Client: The target is a bacterial HEPN domain-containing protein: MKTPYQKLLKEGKIKIHHASAEEIKDVLKIADRDIGFAKSAIAYDWDWAFNIAYNAALSASRAYMYREGYRPASAESHKTVWSFMLLALPKEHHDRSHFFNRMRIKRNSNLYDHAGLISETEGRQIIRSAEKHIAAIKKLI

The starting nanobody is: EVQLVESGGGLVQTGDSLRLSCAASGSTSPPLMMAWFRQAPGKQRELVARVTRKGNTIYADFAKVRFTISRDTAKQTVYLQMSSLRPEDTAVYYCAVLIGDNLYWGQGTQVTVSS

Backbone model:
């Protein structure tokens, strides 16, 4: 039977990966620790809190990819992770996957100017969104 | 591929100074941000200071007076100069580096401050 992921496989963006339950749990623990660090950092540095929370959501998404039997071909392929999540998750979660992809793009557009473009509101928003995402992933696994 | 090597920790006495360093290697892109976090026994990891590519710095309240973060862009290295050390500064100090979209953590270097 064809998987919904066939295009990503043929393009070499993801690979088959038979993750153990322990491996999936370990990746989820990284997401939990990182969201805790983001909440600690928000008092001092909105840019770091933003980036750590984004990474937590990404880690939880990778745990879901592992549960589905896949991994990104490259650890640096964030776009692939969000594309995968749009294929893998029910439609009710698609808005959050689009949100994190927009946050990936926002981070990249800040590369040449400076950090300091992340507001407190944006930092707190991505923390809340990452918490919801991690919770949703845990229910689906 | 990307590796972070922390150094400069150790055992010192109250009032001493230490300089921590963290060198990032294995990347063709310069880091966007570099930071130090610390974790004391039984506590959560907390921000100490961070520096951006343009040199903008932010410090946690406990670090503002006694610690200075700096970076050497040519060496892709971040430093933490710690002065007037106190026993409550005892912790494992972690380097954190953002390169492109990716966040990297060092393994940590122990700083112990005795009376």
């Amino acid at each position: 039977m064809k998987t919904p992921y066939q295009k990503l496989l043929k393009e070499g963006k993801i690979k088959i990966h038979h993750a153990s339950a322990e491996e999936i749990k370990d990746v989820l623990k990284i997401a939990d620790r990182d969201i805790g660090f983001a909440k600690s950092a928000i008092a001092y540095d909105w840019d770091w809190a933003f980036n750590i929370a984004y990474n937590a959501a990404l880690s939880a998404s990778r745990a879901y990819m592992y549960r589905e039997g896949y991994r990104p071909a490259s650890a640096e392929s964030h776009k692939t992770v969000w594309s995968f999540m749009l294929l893998a998750l029910p439609k009710e979660h698609h808005d959050r996957s689009h949100f994190f992809n927009r946050m990936r793009i926002k981070r990249n557009s800040n590369l040449y100017d400076h950090a300091g473009l992340i507001s407190e509101t944006e930092g707190r928003q991505i923390i809340r969104s990452a918490e919801k995402h991690i919770a949703a992933i845990k229910k689906l696994i | 591929e990307v590796q972070l090597v922390e150094s400069g920790g150790g055992l010192v006495q109250t009032g001493d100074s230490l300089r921590l360093s963290c060198a990032a290697s294995g990347s063709t892109s310069p880091p966007l941000m570099m930071a130090w976090f610390r974790q004391a026994p039984g506590k959560q990891r907390e921000l100490v200071a961070r520096v951006t590519r343009k040199g903008n710095t932010i410090y946690a309240d406990f670090a503002k007076v006694r610690f200075t973060i700096s970076r050497d862009t040519a060496k892709q290295t971040v430093y933490l100069q710690m002065s007037s050390l106190r026993p409550e500064d005892t912790a494992v100090y972690y380097c954190a580096v953002l390169i492109g979209d990716n966040l990297y953590w060092g393994q940590g270097t122990q700083v112990t401050v005795s009376s």

Consultant: All structures and binding effects here are predictions from modelled interfaces, not measurements.

Client: Numbering each chain sequentially, does the nanobody variant with R to L at position 53 and L to Q at position 98 weaken or strengthen the predicted association?

Consultant: It weakens it, so both mutations are dropped. Binder L98, in CDR3, rests against target N51, while R53, in CDR2, only grazes target Y112. The variant has no reliable pose. Polar glutamine may suit position 98 poorly, but either mutation could be responsible.

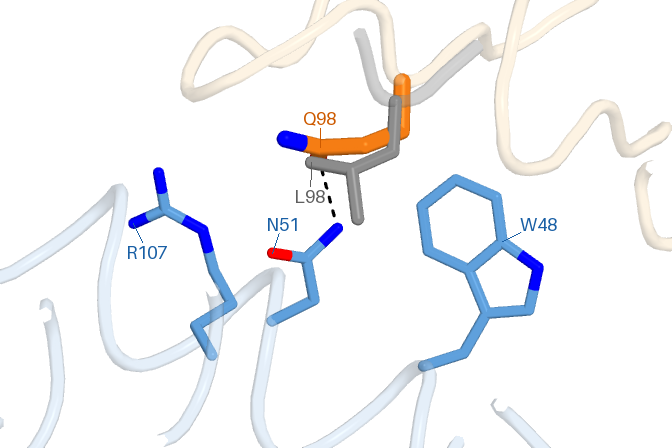
L to Q at position 98, with the old side chain gray, the new one orange, and target W48, N51 and R107 blue. Throughout, dashed lines are the polar contacts of just the one model drawn; the text follows the consensus of the predictions, so the two can differ.

Client: Is A to M at position 35 predicted to improve on the parent sequence?

Consultant: No, it is a large step backward. Binder A35, in CDR1, sits against target W48, and with methionine no convincing complex emerges. There is probably room for a methyl group beside that ring, but not for a long side chain.

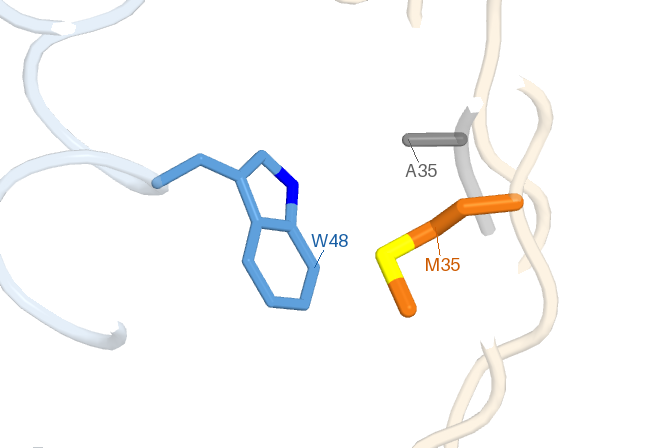
A to M at position 35, with target W48.

Client: With T to S at position 52 and I to V at position 58, does the modelled binder hold on as well as before?

Consultant: No, it holds on less well. In CDR2, S52 trades threonine's faint contact with target A115 for a hydrogen bond to target D113. However, V58 only brushes target Y44 and D45, where isoleucine packs, and binder D61 loses target Y44. The lost packing may outweigh the new bond.

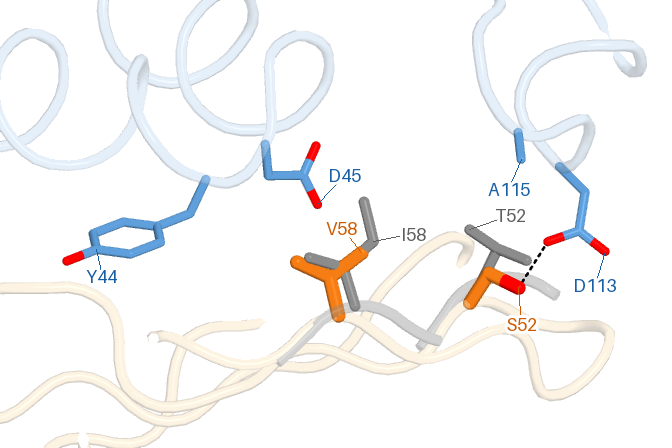
I to V at position 58 and T to S at position 52, with target Y44, D45, D113 and A115.

Client: Is predicted binding enhanced by A to G at position 96 and L to V at position 98?

Consultant: No, it is essentially unaltered, and the parent sequence stays. In CDR3, G96 gives up most of alanine's contact with target W48, while position 98 shifts from target N51 onto W48. The two changes may offset each other.

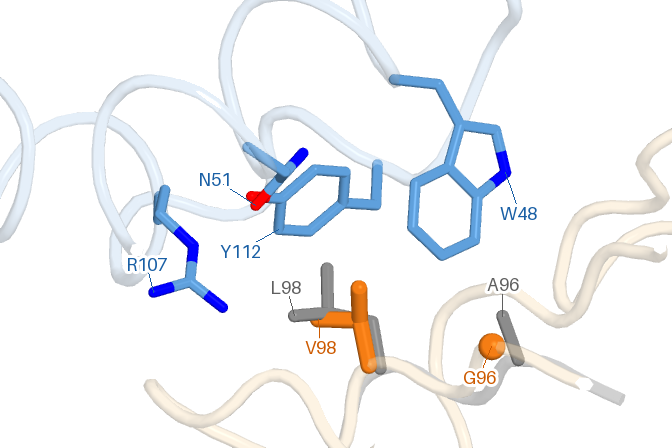
L to V at position 98 and A to G at position 96, with target W48, N51, R107 and Y112.

Client: What does Y to F at position 104 do to the expected affinity?

Consultant: Nothing meaningful, so it is not kept. Binder Y104, in CDR3, skims target E76, and phenylalanine makes no lasting contact. Binder R50 also loses its salt bridge to target D47, which suggests that neither this bridge nor the tyrosine hydroxyl contributes much.

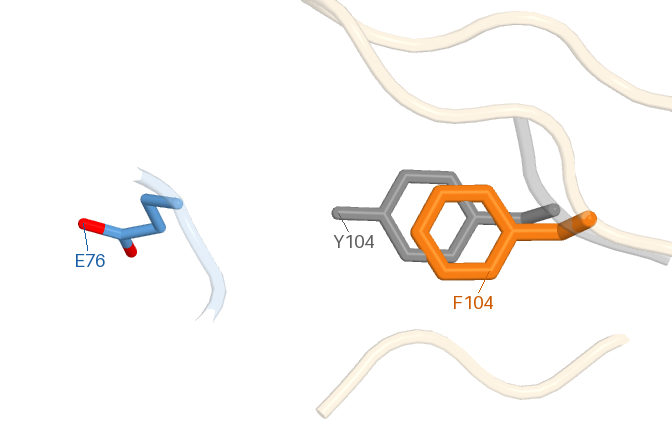
Y to F at position 104, with target E76.

Client: Say whether V to P at position 97 with L to R at position 103 hurts or helps predicted binding.

Consultant: It hurts badly. In CDR3, V97 hardly reaches target W48, but L103 lies against target W48, I52 and N55. The variant cannot be placed with confidence. Arginine would bring charge to a largely nonpolar patch, and proline could distort the backbone; either might explain the loss.

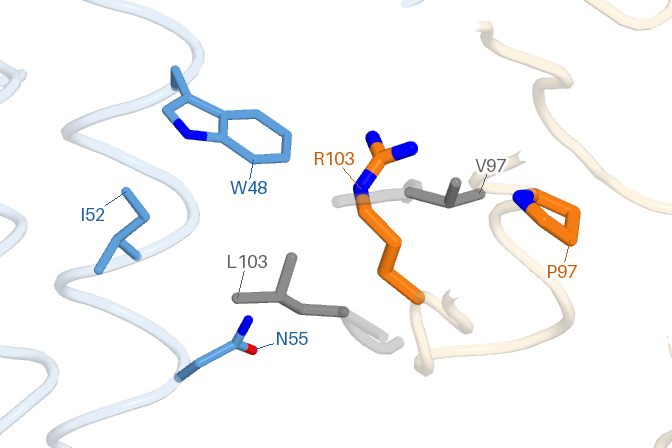
L to R at position 103 and V to P at position 97, with target W48, I52 and N55.

Client: Does L to K at position 32 with L to M at position 103 weaken or strengthen the computed association?

Consultant: It does neither, and the parent sequence stands. Binder M103 keeps leucine's contacts with target W48, I52 and N55, as befits another flexible hydrophobic residue. Position 32, in CDR1, moves from target L111 to Y112. Elsewhere, binder F37 gains target W48 and binder D101 hydrogen-bonds to target N108, while binder I58 loses target Y44.

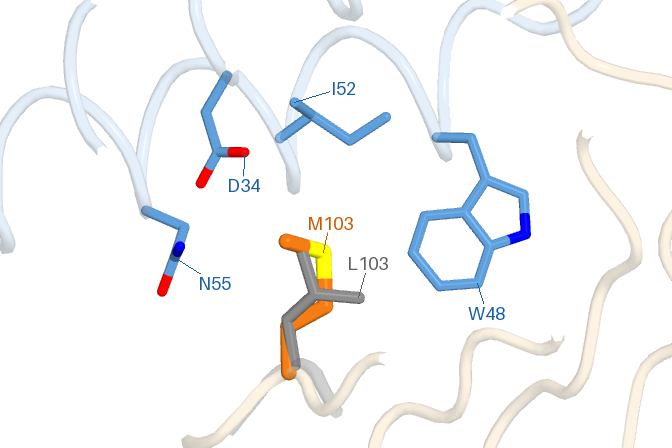
L to M at position 103, with target D34, W48, I52 and N55.

Client: Is R to H at position 50 with L to F at position 103 a predicted improvement?

Consultant: No, a step backward. Binder R50, in CDR2, lies against target D45 and W48 and forms salt bridges with D45 and D47. The variant yields no dependable pose. Histidine is shorter and mostly uncharged, and a rigid phenylalanine may fit leucine's site poorly, but their effects cannot be separated.

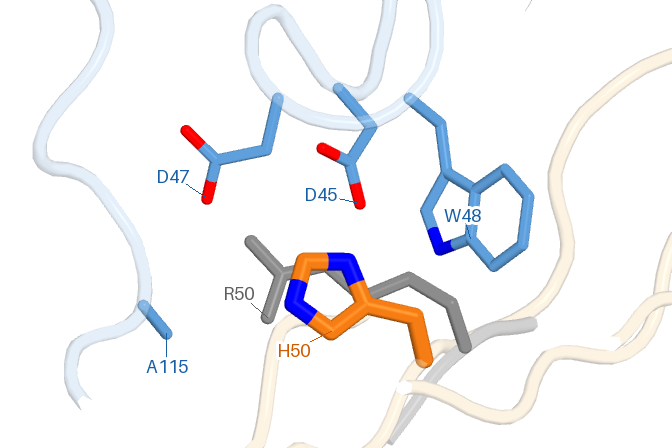
R to H at position 50, with target D45, D47, W48 and A115.

Client: With R to K at position 50 alone, is the binder expected to hold on as well as before?

Consultant: No, less well, and its placement becomes uncertain. Lysine keeps the positive charge, so charge alone seems insufficient beside target D45 and D47. Arginine's broad, flat end may matter for covering target W48.

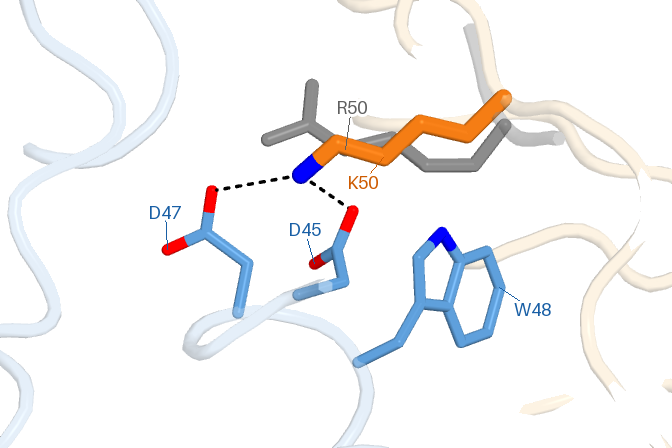
R to K at position 50, with target D45, D47 and W48.

Client: Is modelled binding enhanced by A to K at position 96?

Consultant: No, it is greatly diminished, so the starting design remains the parent sequence. Binder A96 nestles against target W48, and lysine leaves no credible complex. Since glycine is tolerated in an earlier pair, this site probably accepts small residues but cannot house a long, charged one.

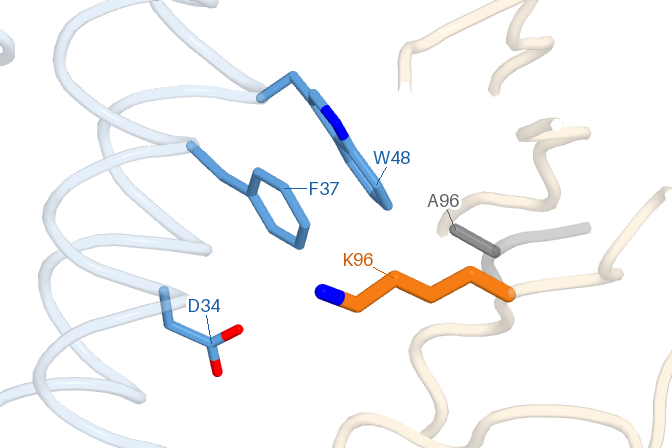
A to K at position 96, with target D34, F37 and W48.

Client: What do R to W at position 50 and T to R at position 52 do to predicted affinity?

Consultant: They raise it, and this variant becomes the parent sequence. Binder W50 gives up arginine's salt bridges but covers target Y44 as well as D45 and W48, and hydrogen-bonds to D45. Binder R52 forms a salt bridge with D45, where threonine merely grazes target A115. The pair plausibly divides the work between aromatic packing and charge, though neither is tested alone.

In the framework, binder F37 gains contact with the target's own F37, and binder W105 meets target R33 and hydrogen-bonds to D34. Binder K54 and D61 lose their packing against target D113 and Y44, respectively.

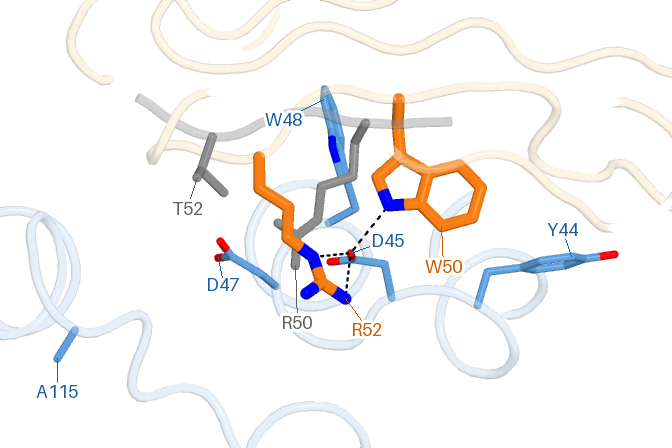
R to W at position 50 and T to R at position 52, with target Y44, D45, D47, W48 and A115.

Client: Say whether I to L at position 58 hurts or helps computed binding.

Consultant: It helps, and is carried forward. In this background, both side chains only skim target D45, so the local contacts do not explain the gain. Binder R45, in the framework, gains a hydrogen bond to the backbone of target R33, which may reflect an indirect effect.

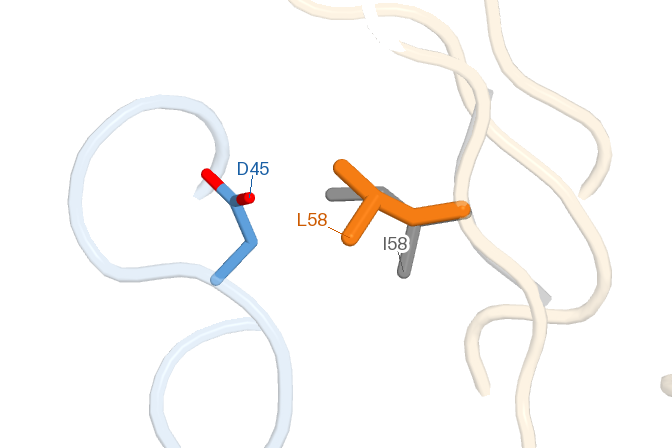
I to L at position 58, with target D45.

Client: Does M to A at position 33 with N to S at position 102 weaken or strengthen the predicted association?

Consultant: It weakens it sharply. Binder M33, in CDR1, presses on target W48, and N102, in CDR3, hydrogen-bonds to target H78. Both replacements are shorter and may fall out of reach, but the variant has no trustworthy pose, and neither mutation can be singled out.

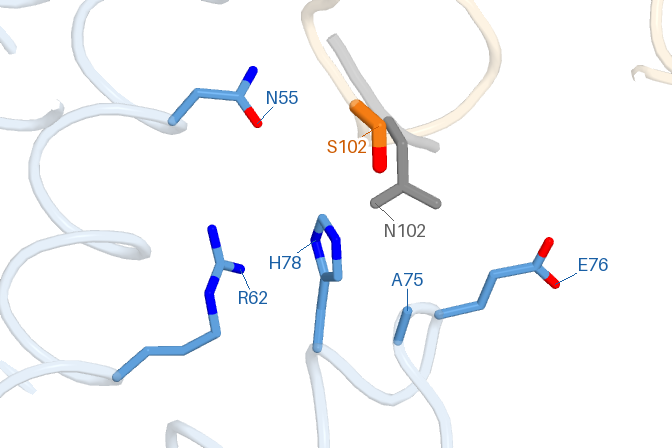
N to S at position 102, with target N55, R62, A75, E76 and H78.

Client: Is L to I at both positions 32 and 98 predicted to improve on the parent sequence?

Consultant: Yes, it is an improvement, and both are kept. Binder I98 packs against target W48 and N51, where leucine now only brushes target N51 and R107. Position 32 leaves target L111 and has no stable partner. Binder R45 loses its bond to target R33, and binder L103 loses target W48. Isoleucine's branch near the backbone may fit position 98 better, though that mutation is not isolated.

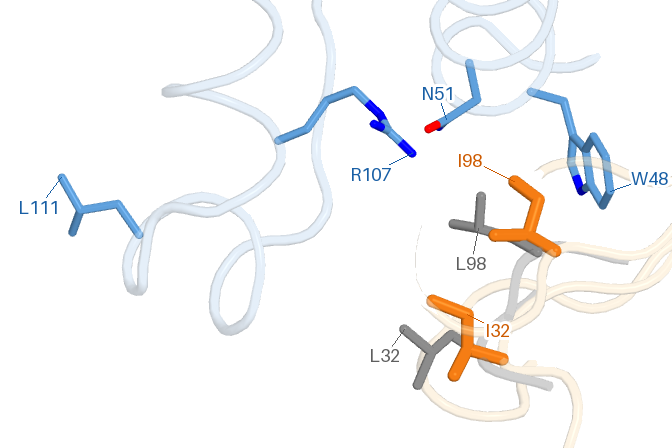
L to I at positions 98 and 32, with target W48, N51, R107 and L111.

Client: With W to I at position 50 and L to E at position 103, does the modelled binder hold on as well as before?

Consultant: No, far less well, and no reliable pose remains. Isoleucine lacks the ring and hydrogen-bond donor that binder W50 offers target Y44, D45 and W48. Glutamate puts a charge where binder L103 meets target I52 and N55. Both mutations may contribute.

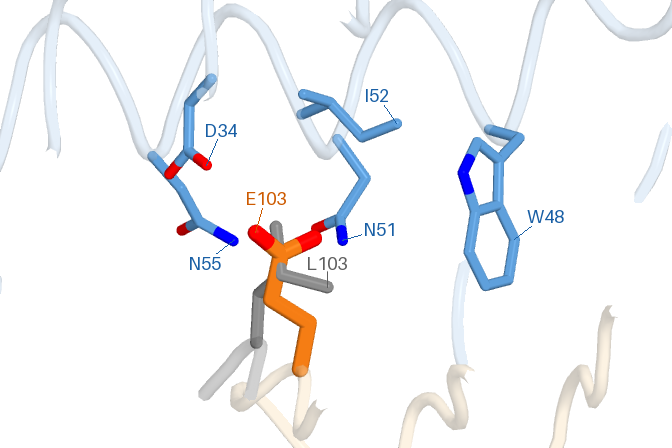
L to E at position 103, with target D34, W48, N51, I52 and N55.

Client: Which design is best overall?

Consultant: The one carrying L to I at positions 32 and 98, R to W at position 50, T to R at position 52 and I to L at position 58. It has a confidently modelled interface and is predicted to bind far better than the start.

Its sequence is: EVQLVESGGGLVQTGDSLRLSCAASGSTSPPIMMAWFRQAPGKQRELVAWVRRKGNTLYADFAKVRFTISRDTAKQTVYLQMSSLRPEDTAVYYCAVIIGDNLYWGQGTQVTVSS

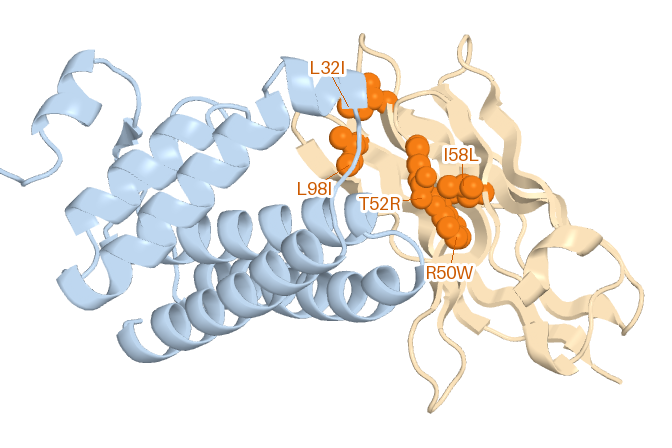
The whole final complex, with the target pale blue, the binder pale orange and side chains that differ from the start as orange spheres.

Client: What does this target want from a binder?

Consultant: The predictions favor a close, nonpolar fit around target W48: small residues at binder positions 35 and 96, alongside M33, I98 and aromatic W50. They favor pairing W50 with R52 to engage target D45, and leucine or methionine at position 103 against target I52 and N55.

The framework also carries the interface. Binder F37, R45, Y94 and W105 surround target F37, while binder E46, L47 and A60 meet target Y44. Polar links join binder R53 and K54 to target D113, binder D101 to target R107, and binder N102 to target H78.

The predictions disfavor long side chains at positions 35 and 96, and lysine at 50. On the less certain evidence of paired mutations, they also disfavor histidine or isoleucine at 50, proline at 97, glutamine at 98, charge at 103, and shortening the side chains at 33, 58 or 102.